# Tuning an antibody against a cystatin domain

A lysine near the target's N-terminus stood out at this site, held between acidic side chains and an aromatic ring of the antibody's light chain. The target was a cystatin domain-containing protein from Protostomia, and the binder an antibody Fv. All structures and changes in binding described here were predicted by computer, and none was measured.

Target sequence: MSAIGGTGAMKEATDEIQMICKSVKDAVESKLNKTFSEFQATSFKSQVVAGVNYFIKVHVGAGEHLHLRVYKPLPGQGELSLHSVQEGKTGADEIMFF

Starting antibody: VH: EVQLVESGGGLVQPGGSLRLSCAASGFTFSDYLMSWVRQAPGKGLEWVSLILSDGSGTYYADSVKGRFTISRDNSKNTLYLQMNSLRAEDTAVYYCAREGSFFSPDDGAVWGQGTLVTVSS VL: DIQMTQSPSSLSASVGDRVTITCQASQDVDFFVNWYQQKPGKAPKLLIYDADDLHTGVPSRFSGSGSGTDFTFTISSLQPEDIATYYCQQLLYLPRTFGQGTKVEIK

This is the structural model for those sequences.
């Protein structure tokens, strides 16, 4: 996966990104007061800090998408945490910083 | 155009101090993590230090911990490296480097041209 | 600290040759690897980020691949202007360690 034409480093979701989504799904459902039967990462961007911020596009059915921001600490320095969620996205909406 | 310009290098005796500056332009400085990387003459690259975008976290290679202090002034778009208790092995070209972000097409890691620090008696 | 072991330390090849450089991390660094080109007397220049993403303006003969611990950098058709030293760097851990470099020369 590579950046073309200024779209940044958007990547197709990997098995590792799916596992990240699984690990925060309950937090997402709690924050939104919803239950999702479909919760599939499709793409993501990452931002390296002291750890990594993952910005993940997640398909939740009927063309509706969420954008999640998930923080992964440096190895050995804590667990994944959900920072924030954006609702009401489409598959075509670009992942932006939030 | 993104630019990083280092200054403050020079000749110093062992045990001395120098303060390096890096002037940034052409991008929103306060959005980026910044690093110092050095290269001893004829040698490879060595990461020295990193500072978070808001200055709230600083990190150092073990070889410089306790002697060097990284800082930034986001109002002046400037990165600093205070180098104390300098040793001969600190002799190197010091590069200011912006770490990349994935939200901008011009966001690759960007390096200055470097400033030479020579520690010699 | 994460060791980045780069191979070979130097190589000579002819114009048009395919050149391959490898980098092995001592621990899993996911895809957080950059590749740099450094010409004598110049600052390093980013070529590849996130293991396989080409930086804007970099010629398409340069490519990267890998994840986890094993990474490969390739020049598909070596050009005279590609004489340089190439470095990998991992960015997942602090310190952000570099490989020791690979000097590429033309025969």
């Amino acid at each position: 996966m590579s950046a073309i034409g200024g779209t940044g480093a958007m990547k197709e979701a990997t098995d590792e990104i799916q596992m990240i989504c699984k690990s925060v799904k309950d937090a997402v459902e709690s924050k939104l007061n919803k239950t999702f039967s479909e919760f599939q990462a499709t793409s993501f961007k990452s931002q390296v800090v002291a750890g990594v911020n993952y910005f993940i596009k997640v398909h939740v059915g009927a063309g509706e998408h969420l954008h999640l921001r998930v923080y992964k600490p440096l190895p050995g320095q804590g667990e994944l945490s959900l920072h924030s969620v954006q609702e009401g996205k489409t598959g075509a909406d670009e992942i932006m910083f939030f | 155009e993104v630019q990083l310009v280092e200054s403050g290098g020079g000749l110093v005796q062992p045990g001395g101090s120098l303060r390096l500056s890096c002037a940034a332009s052409g991008f929103t400085f306060s959005d980026y993590l910044m690093s110092w990387v050095r290269q001893a003459p004829g040698k490879g690259l060595e990461w020295v230090s990193l500072i978070l975008s808001d200055g709230s976290g600083t990190y150092y290679a073990d070889s410089v911990k306790g002697r060097f202090t990284i800082s930034r002034d986001n109002s002046k778009n400037t990165l600093y490296l205070q180098m104390n208790s300098l040793r001969a092995e600190d002799t190197a070209v010091y590069y200011c480097a912006r770490e990349g972000s994935f939200f901008s097409p011009d966001d690759g890691a960007v390096w200055g041209q470097g400033t030479l620090v020579t520690v010699s008696s | 600290d994460i060791q980045m072991t780069q191979s070979p330390s130097s190589l000579s090849a002819s114009v048009g040759d395919r050149v391959t450089i490898t980098c092995q991390a001592s621990q899993d660094v996911d895809f957080f690897v950059n590749w740099y080109q450094q010409k004598p007397g110049k600052a390093p220049k980013l070529l590849i980020y996130d293991a396989d993403d080409l930086h804007t303006g970099v010629p398409s003969r340069f490519s990267g691949s890998g994840s986890g611990t094993d990474f490969t950098f390739t020049i598909s058709s070596l050009q005279p202007e590609d004489i340089a030293t190439y470095y990998c760097q991992q960015l997942l851990y602090l310190p952000r360690t570099f490989g020791q470099g690979t000097k590429v020369e033309i025969k």

Residues are numbered sequentially along each chain, without an antibody numbering scheme. Antibody residues are marked heavy or light. Each mutant was made from, and compared with, the best design so far, called the parent.

That lysine, the target's Lys11, formed salt bridges with light Asp50 and Asp53 and lay against light Phe31. Nearby, the target's Val48, Val49 and Ala50 offered a hydrophobic hairpin tip, while its Phe55, Met96 and Phe97 met heavy CDR3.

## The target's N-terminal stretch and hairpin

With heavy P105D, the modelled interface deteriorated. Heavy Pro105, in CDR3, had only grazed the target's Gly6, and the mutant could not be placed reliably on the target. So faint a contact explains little, though proline may have helped set the loop's shape.

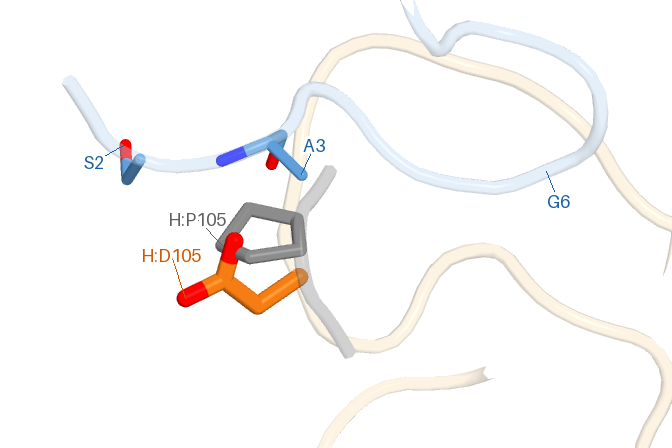
Heavy P105D near the target's Ser2, Ala3 and Gly6, with the old side chain in gray, the new one in orange and target residues in blue. Here and below, any dashes link polar atoms that lie close in one sampled model; the text counts only contacts that most of the models share.

Light F32D and L92Q together also made the modelled interface worse. Light Phe32, in CDR1, had nestled against the target's Ser46, Val48, Val52 and Tyr54, while light Leu92, in CDR3, brushed Val52 and Leu74. No dependable binding position emerged. Polar groups probably suited this largely hydrophobic surface poorly, but the effects of the two substitutions could not be separated.

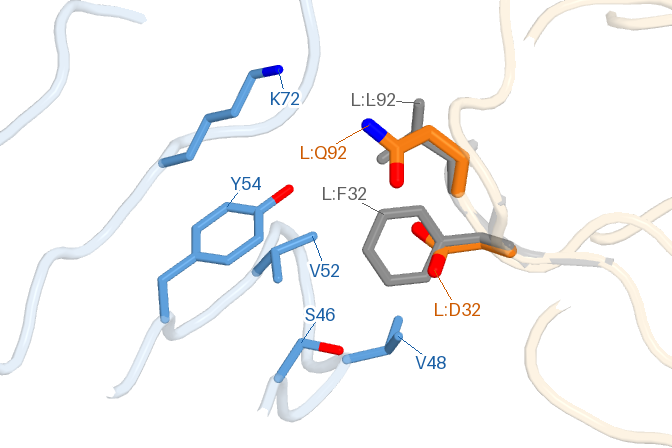
Light F32D and L92Q, laid onto the parent's pose, with the target's Ser46, Val48, Val52, Tyr54 and Lys72.

The modelled interface deteriorated with light D50W, leaving the antibody's placement uncertain. Light Asp50, in CDR2, had both rested against the target's Lys11 and paired with its charge. Tryptophan can lie along a lysine, but it cannot form a salt bridge and needs far more room, either of which could account for the loss.

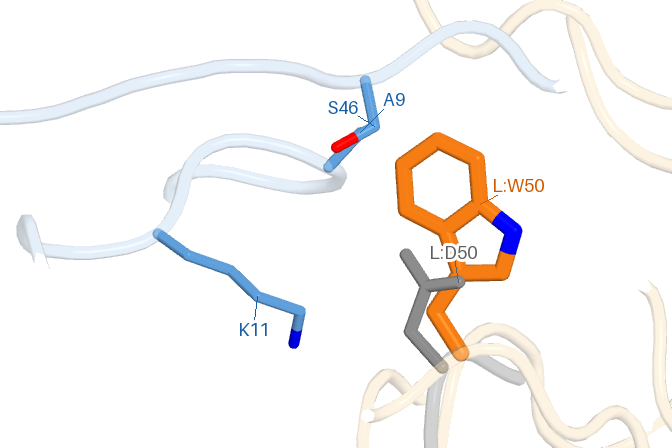
Light D50W beside the target's Ala9, Lys11 and Ser46.

Combining heavy Y59V with light D53E gave a poorer modelled interface and no settled pose. Heavy Tyr59, in CDR2, had covered the target's Ala50, which a short valine might not reach. Glutamate kept the charge that light Asp53 had offered Lys11, but carried it farther out. Either change could have been responsible.

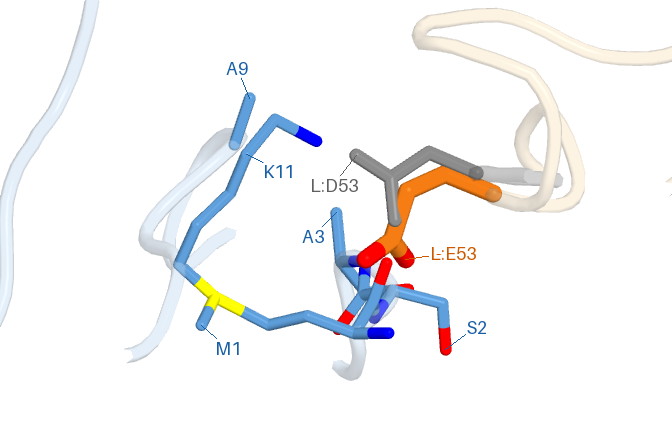
Light D53E, laid onto the parent's pose, with the target's Met1, Ser2, Ala3, Ala9 and Lys11.

Light F32L, on its own, degraded the modelled interface. Leucine preserved the hydrophobic character of light Phe32, yet the complex became uncertain. This suggested that the surface around the target's Val48 and Val52 needed the breadth of a flat ring as well as a nonpolar partner.

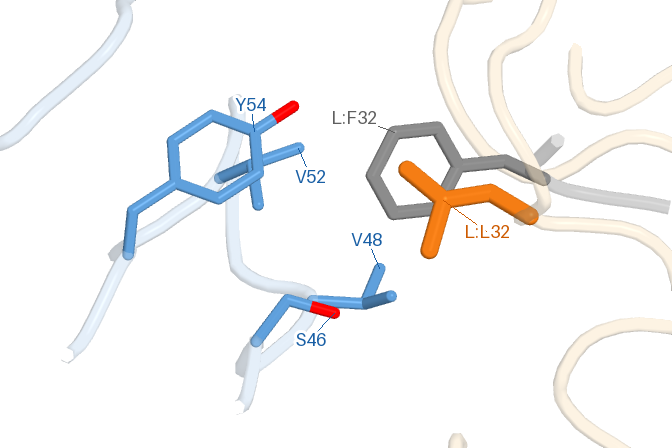
Light F32L facing the target's Ser46, Val48, Val52 and Tyr54.

After light L54R, the modelled interface again deteriorated, with no trustworthy pose. Light Leu54, in CDR2, had made no persistent contact with the target, so the contacts did not explain this result.

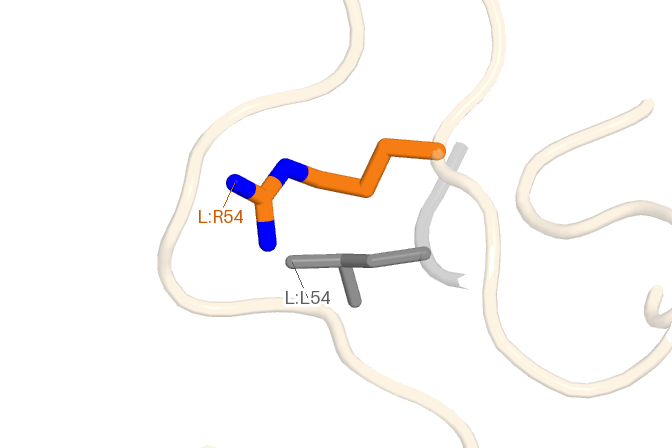
Light L54R, with no target residue close enough to be drawn.

Heavy L33F paired with light D53S likewise set the modelled interface back. Heavy Leu33, in CDR1, had leaned on the target's Val49, where a larger ring might have been crowded. Serine removed the charge with which light Asp53 held Lys11. The mutant's placement was too doubtful to tell which mattered.

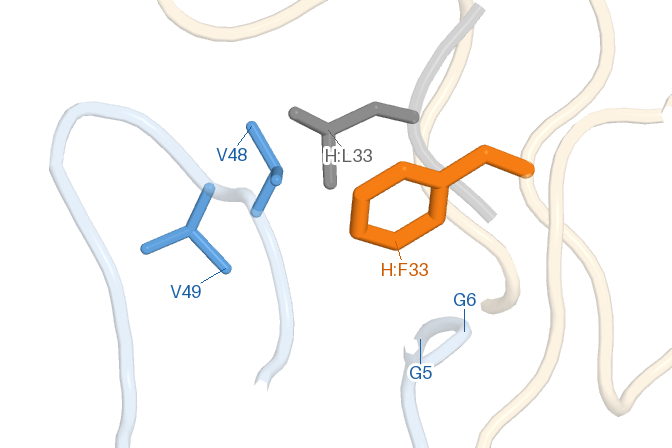
Heavy L33F near the target's Gly5, Gly6, Val48 and Val49.

## Heavy CDR3 and the neighbouring light loops

Heavy F103H left the modelled interface about the same. Heavy Phe103 had lain against the target's Lys45, Phe55, Met96 and Phe97, whereas histidine only skimmed Gly8 and Ala9. However, neighbouring heavy Phe102 now met Met96 and Phe97. The loop apparently compensated by presenting another hydrophobic side chain to that patch.

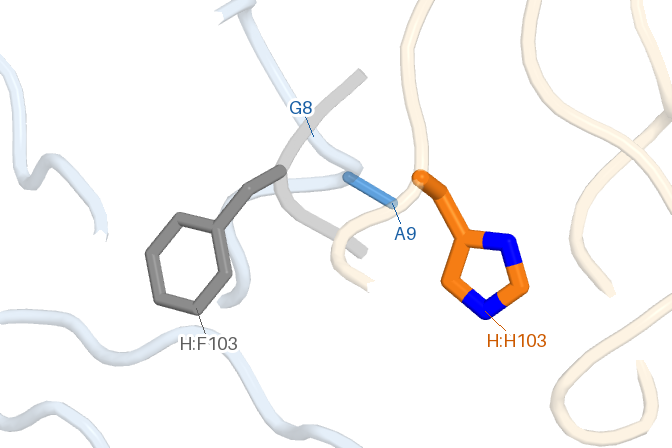
Heavy F103H with the target's Gly8 and Ala9, the parent laid onto the mutant's pose.

When heavy F103I was joined by light Y49V and R96I, the modelled interface deteriorated and the pose became unreliable. Besides replacing the heavy Phe103 ring, this mutant shortened light Tyr49, a framework residue at the fringe of the target's Ala9. It also removed the side chain of light Arg96, which had hydrogen-bonded to the backbone of Val49. Isoleucine cannot make that bond, a plausible cost that was never tested alone.

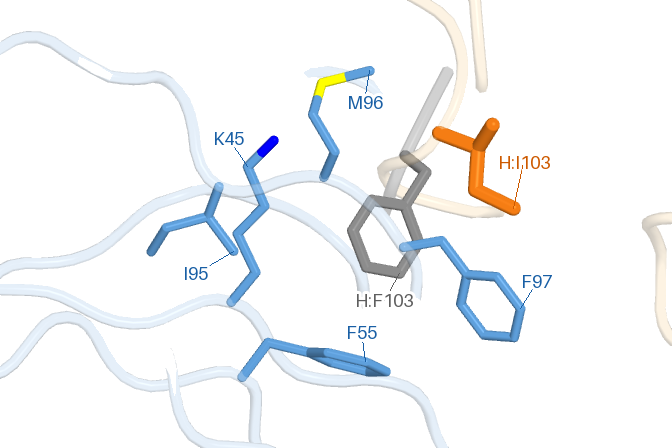
Heavy F103I among the target's Lys45, Phe55, Ile95, Met96 and Phe97.

A worse modelled interface followed from heavy F102A with light D50I, again without a convincing pose. Heavy Phe102 had made only glancing contact with the target's Gly8, Ala9 and Ser46. Isoleucine, like tryptophan earlier, took away the salt bridge from light Asp50 to Lys11. That shared loss pointed toward a need for the charge, although the missing ring could also have contributed.

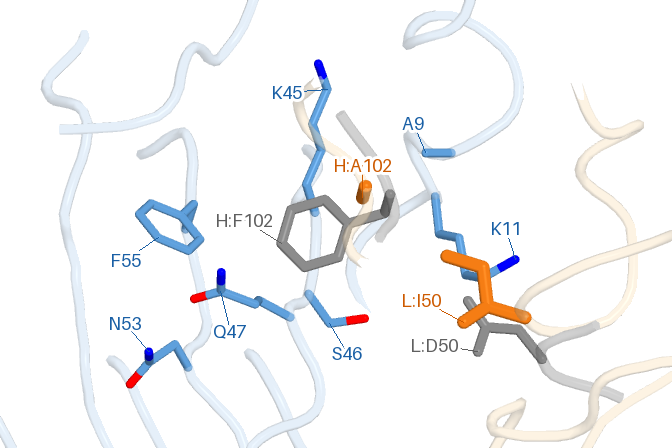
Heavy F102A and light D50I with the target's Ala9, Lys11, Lys45, Ser46, Gln47, Asn53 and Phe55.

Light F32G together with L54V eroded the modelled interface, and no firm placement was found. Glycine left no side chain to cover the target's Val48 and Val52, while light Leu54 had no lasting contact to lose. The result agreed with the earlier evidence for a ring at light position 32, without isolating it.

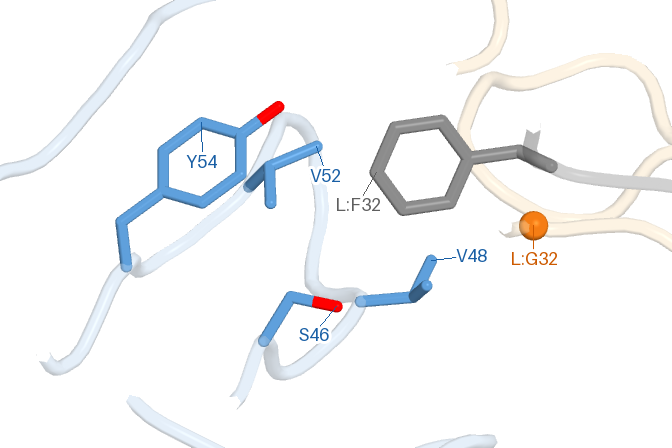
Light F32G opposite the target's Ser46, Val48, Val52 and Tyr54.

## The strands flanking the hairpin

With heavy D31N, heavy S53A and light L92Y, the modelled interface improved greatly. Neither heavy position, in CDR1 and CDR2 respectively, touched the target consistently before or after. Light Tyr92, though, settled against the target's Val52, which leucine had barely reached. The broader ring offered the most visible explanation, but indirect help from the heavy substitutions could not be excluded. All three were carried into the new parent.

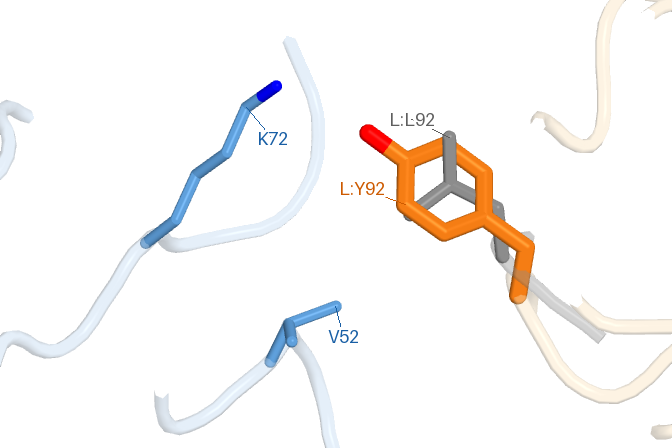
Light L92Y beside the target's Val52 and Lys72.

Adding heavy L33P and light F31Y improved the modelled interface further. Heavy Pro33 kept the contact that leucine had made with the target's Val49. Light Phe31 had rested on Lys11 and Phe44; tyrosine stayed on Lys11 and gained a hydrogen bond to Ser46, though the Phe44 contact was absent from this model.

Elsewhere, heavy Asn31 now touched the target's Phe97 and made a backbone hydrogen bond to Gln47, and heavy Leu52 reached Val49. The new hydroxyl, a reshaped heavy CDR1 or both may have brought the gain. Both substitutions were kept.

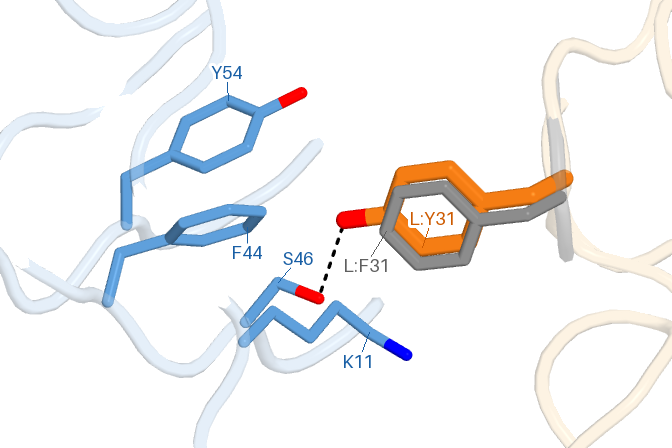
Light F31Y with the target's Lys11, Phe44, Ser46 and Tyr54.

## Around the target's Gln47 and Phe97

The modelled interface held steady with heavy F103V. Valine retained phenylalanine's contacts with the target's Phe55 and Phe97, lost Met96, and made a backbone hydrogen bond to Lys45. Heavy Ser101 also closed in on Gln47. As with histidine, the loop seemed able to trade one contact for another, so the earlier isoleucine mutant may have suffered mainly from its light-chain substitutions. The parent kept heavy Phe103.

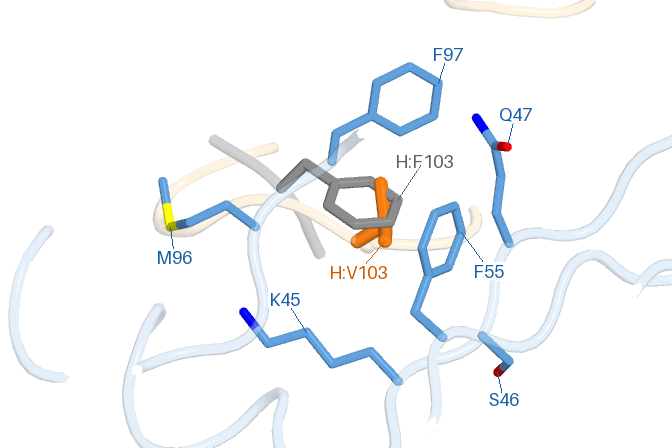
Heavy F103V near the target's Lys45, Ser46, Gln47, Phe55, Met96 and Phe97.

Heavy S101M improved the modelled interface. Serine had scarcely touched the target's Gln47, but methionine lay against both Gln47 and Phe97. Its long, flexible, nonpolar side chain probably filled space that serine could not. The gain came even though heavy Asn31 lost its contacts with those same residues and heavy Pro33 left Val49. This mutant became the parent.

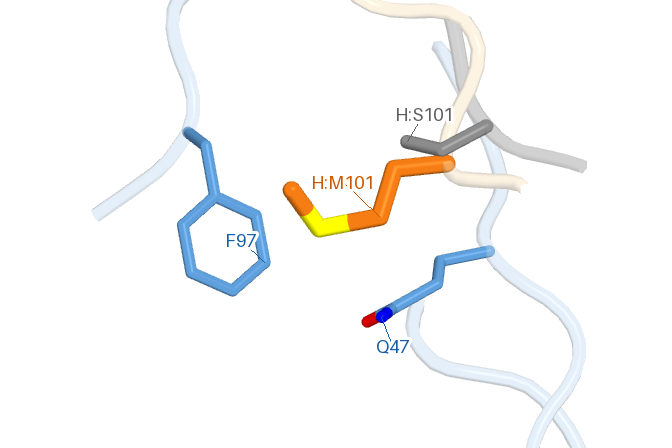
Heavy S101M beside the target's Gln47 and Phe97.

Under heavy M101N, light F32Q and light Y92L, the modelled interface deteriorated sharply, and no credible pose remained. The shorter, polar asparagine replaced the methionine lying on the target's Gln47 and Phe97, and glutamine replaced the ring over Ser46, Val48 and Val52. Leucine displaced light Tyr92, which in this parent touched Val52 and Pro75 and hydrogen-bonded to Lys72. Losing so much packing at once probably explained the size of the drop, though no single substitution could be blamed.

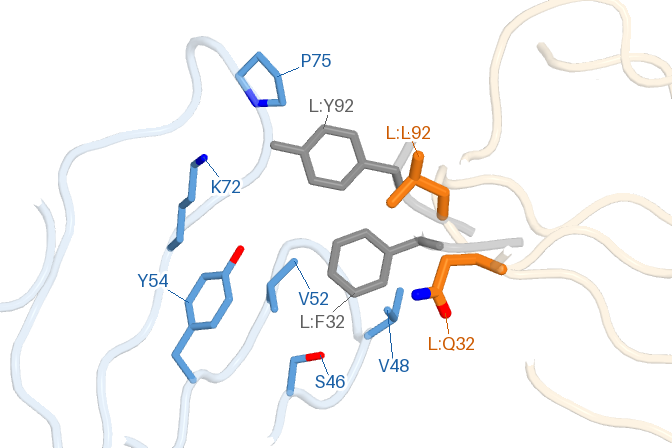
Light F32Q and Y92L with the target's Ser46, Val48, Val52, Tyr54, Lys72 and Pro75.

## The whole interface

The best design overall carried heavy D31N, L33P, S53A and S101M with light F31Y and L92Y. Its interface was modelled with confidence, and its predicted binding was far better than that of the starting antibody.

Final antibody: VH: EVQLVESGGGLVQPGGSLRLSCAASGFTFSNYPMSWVRQAPGKGLEWVSLILADGSGTYYADSVKGRFTISRDNSKNTLYLQMNSLRAEDTAVYYCAREGMFFSPDDGAVWGQGTLVTVSS VL: DIQMTQSPSSLSASVGDRVTITCQASQDVDYFVNWYQQKPGKAPKLLIYDADDLHTGVPSRFSGSGSGTDFTFTISSLQPEDIATYYCQQLYYLPRTFGQGTKVEIK

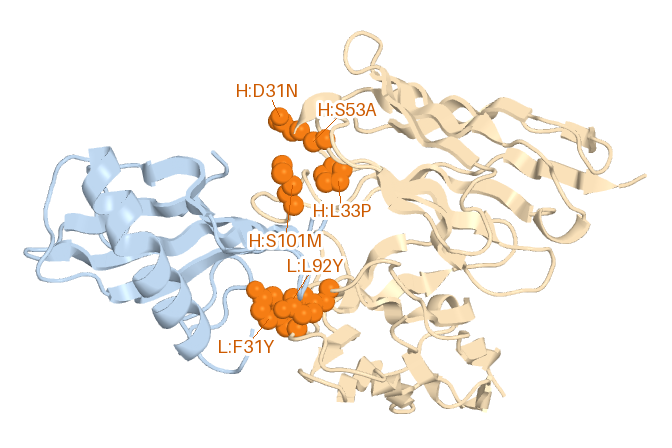
The whole final complex, with the target in pale blue, the antibody in pale orange and side chains that differ from the start as orange spheres.

The predictions favored aromatic cover for the strands beside the target's hairpin. Light Phe32 over Val48 and Val52 had direct support, since even leucine fell short. Light Tyr92, reaching Val52, Pro75 and Lys72, and light Tyr31, reaching Lys11, Phe44 and Ser46, each combined a ring with a hydrogen bond, though both arrived alongside other substitutions.

The target's Lys11 appeared to want acidic partners, with firmer evidence for light Asp50 than for light Asp53. At the hairpin tip, the best design kept heavy Tyr59 on Ala50 and light Arg96 bonded to the Val49 backbone, neither of which was tested alone. Around Gln47 and Phe97, the predictions favored a long hydrophobic side chain at heavy position 101, while heavy position 103 tolerated histidine or valine.

The models argued against small or polar residues at light position 32, against losing the charge at light position 50, and against assuming that residues with little target contact, such as heavy Pro105 and light Leu54, are free to change.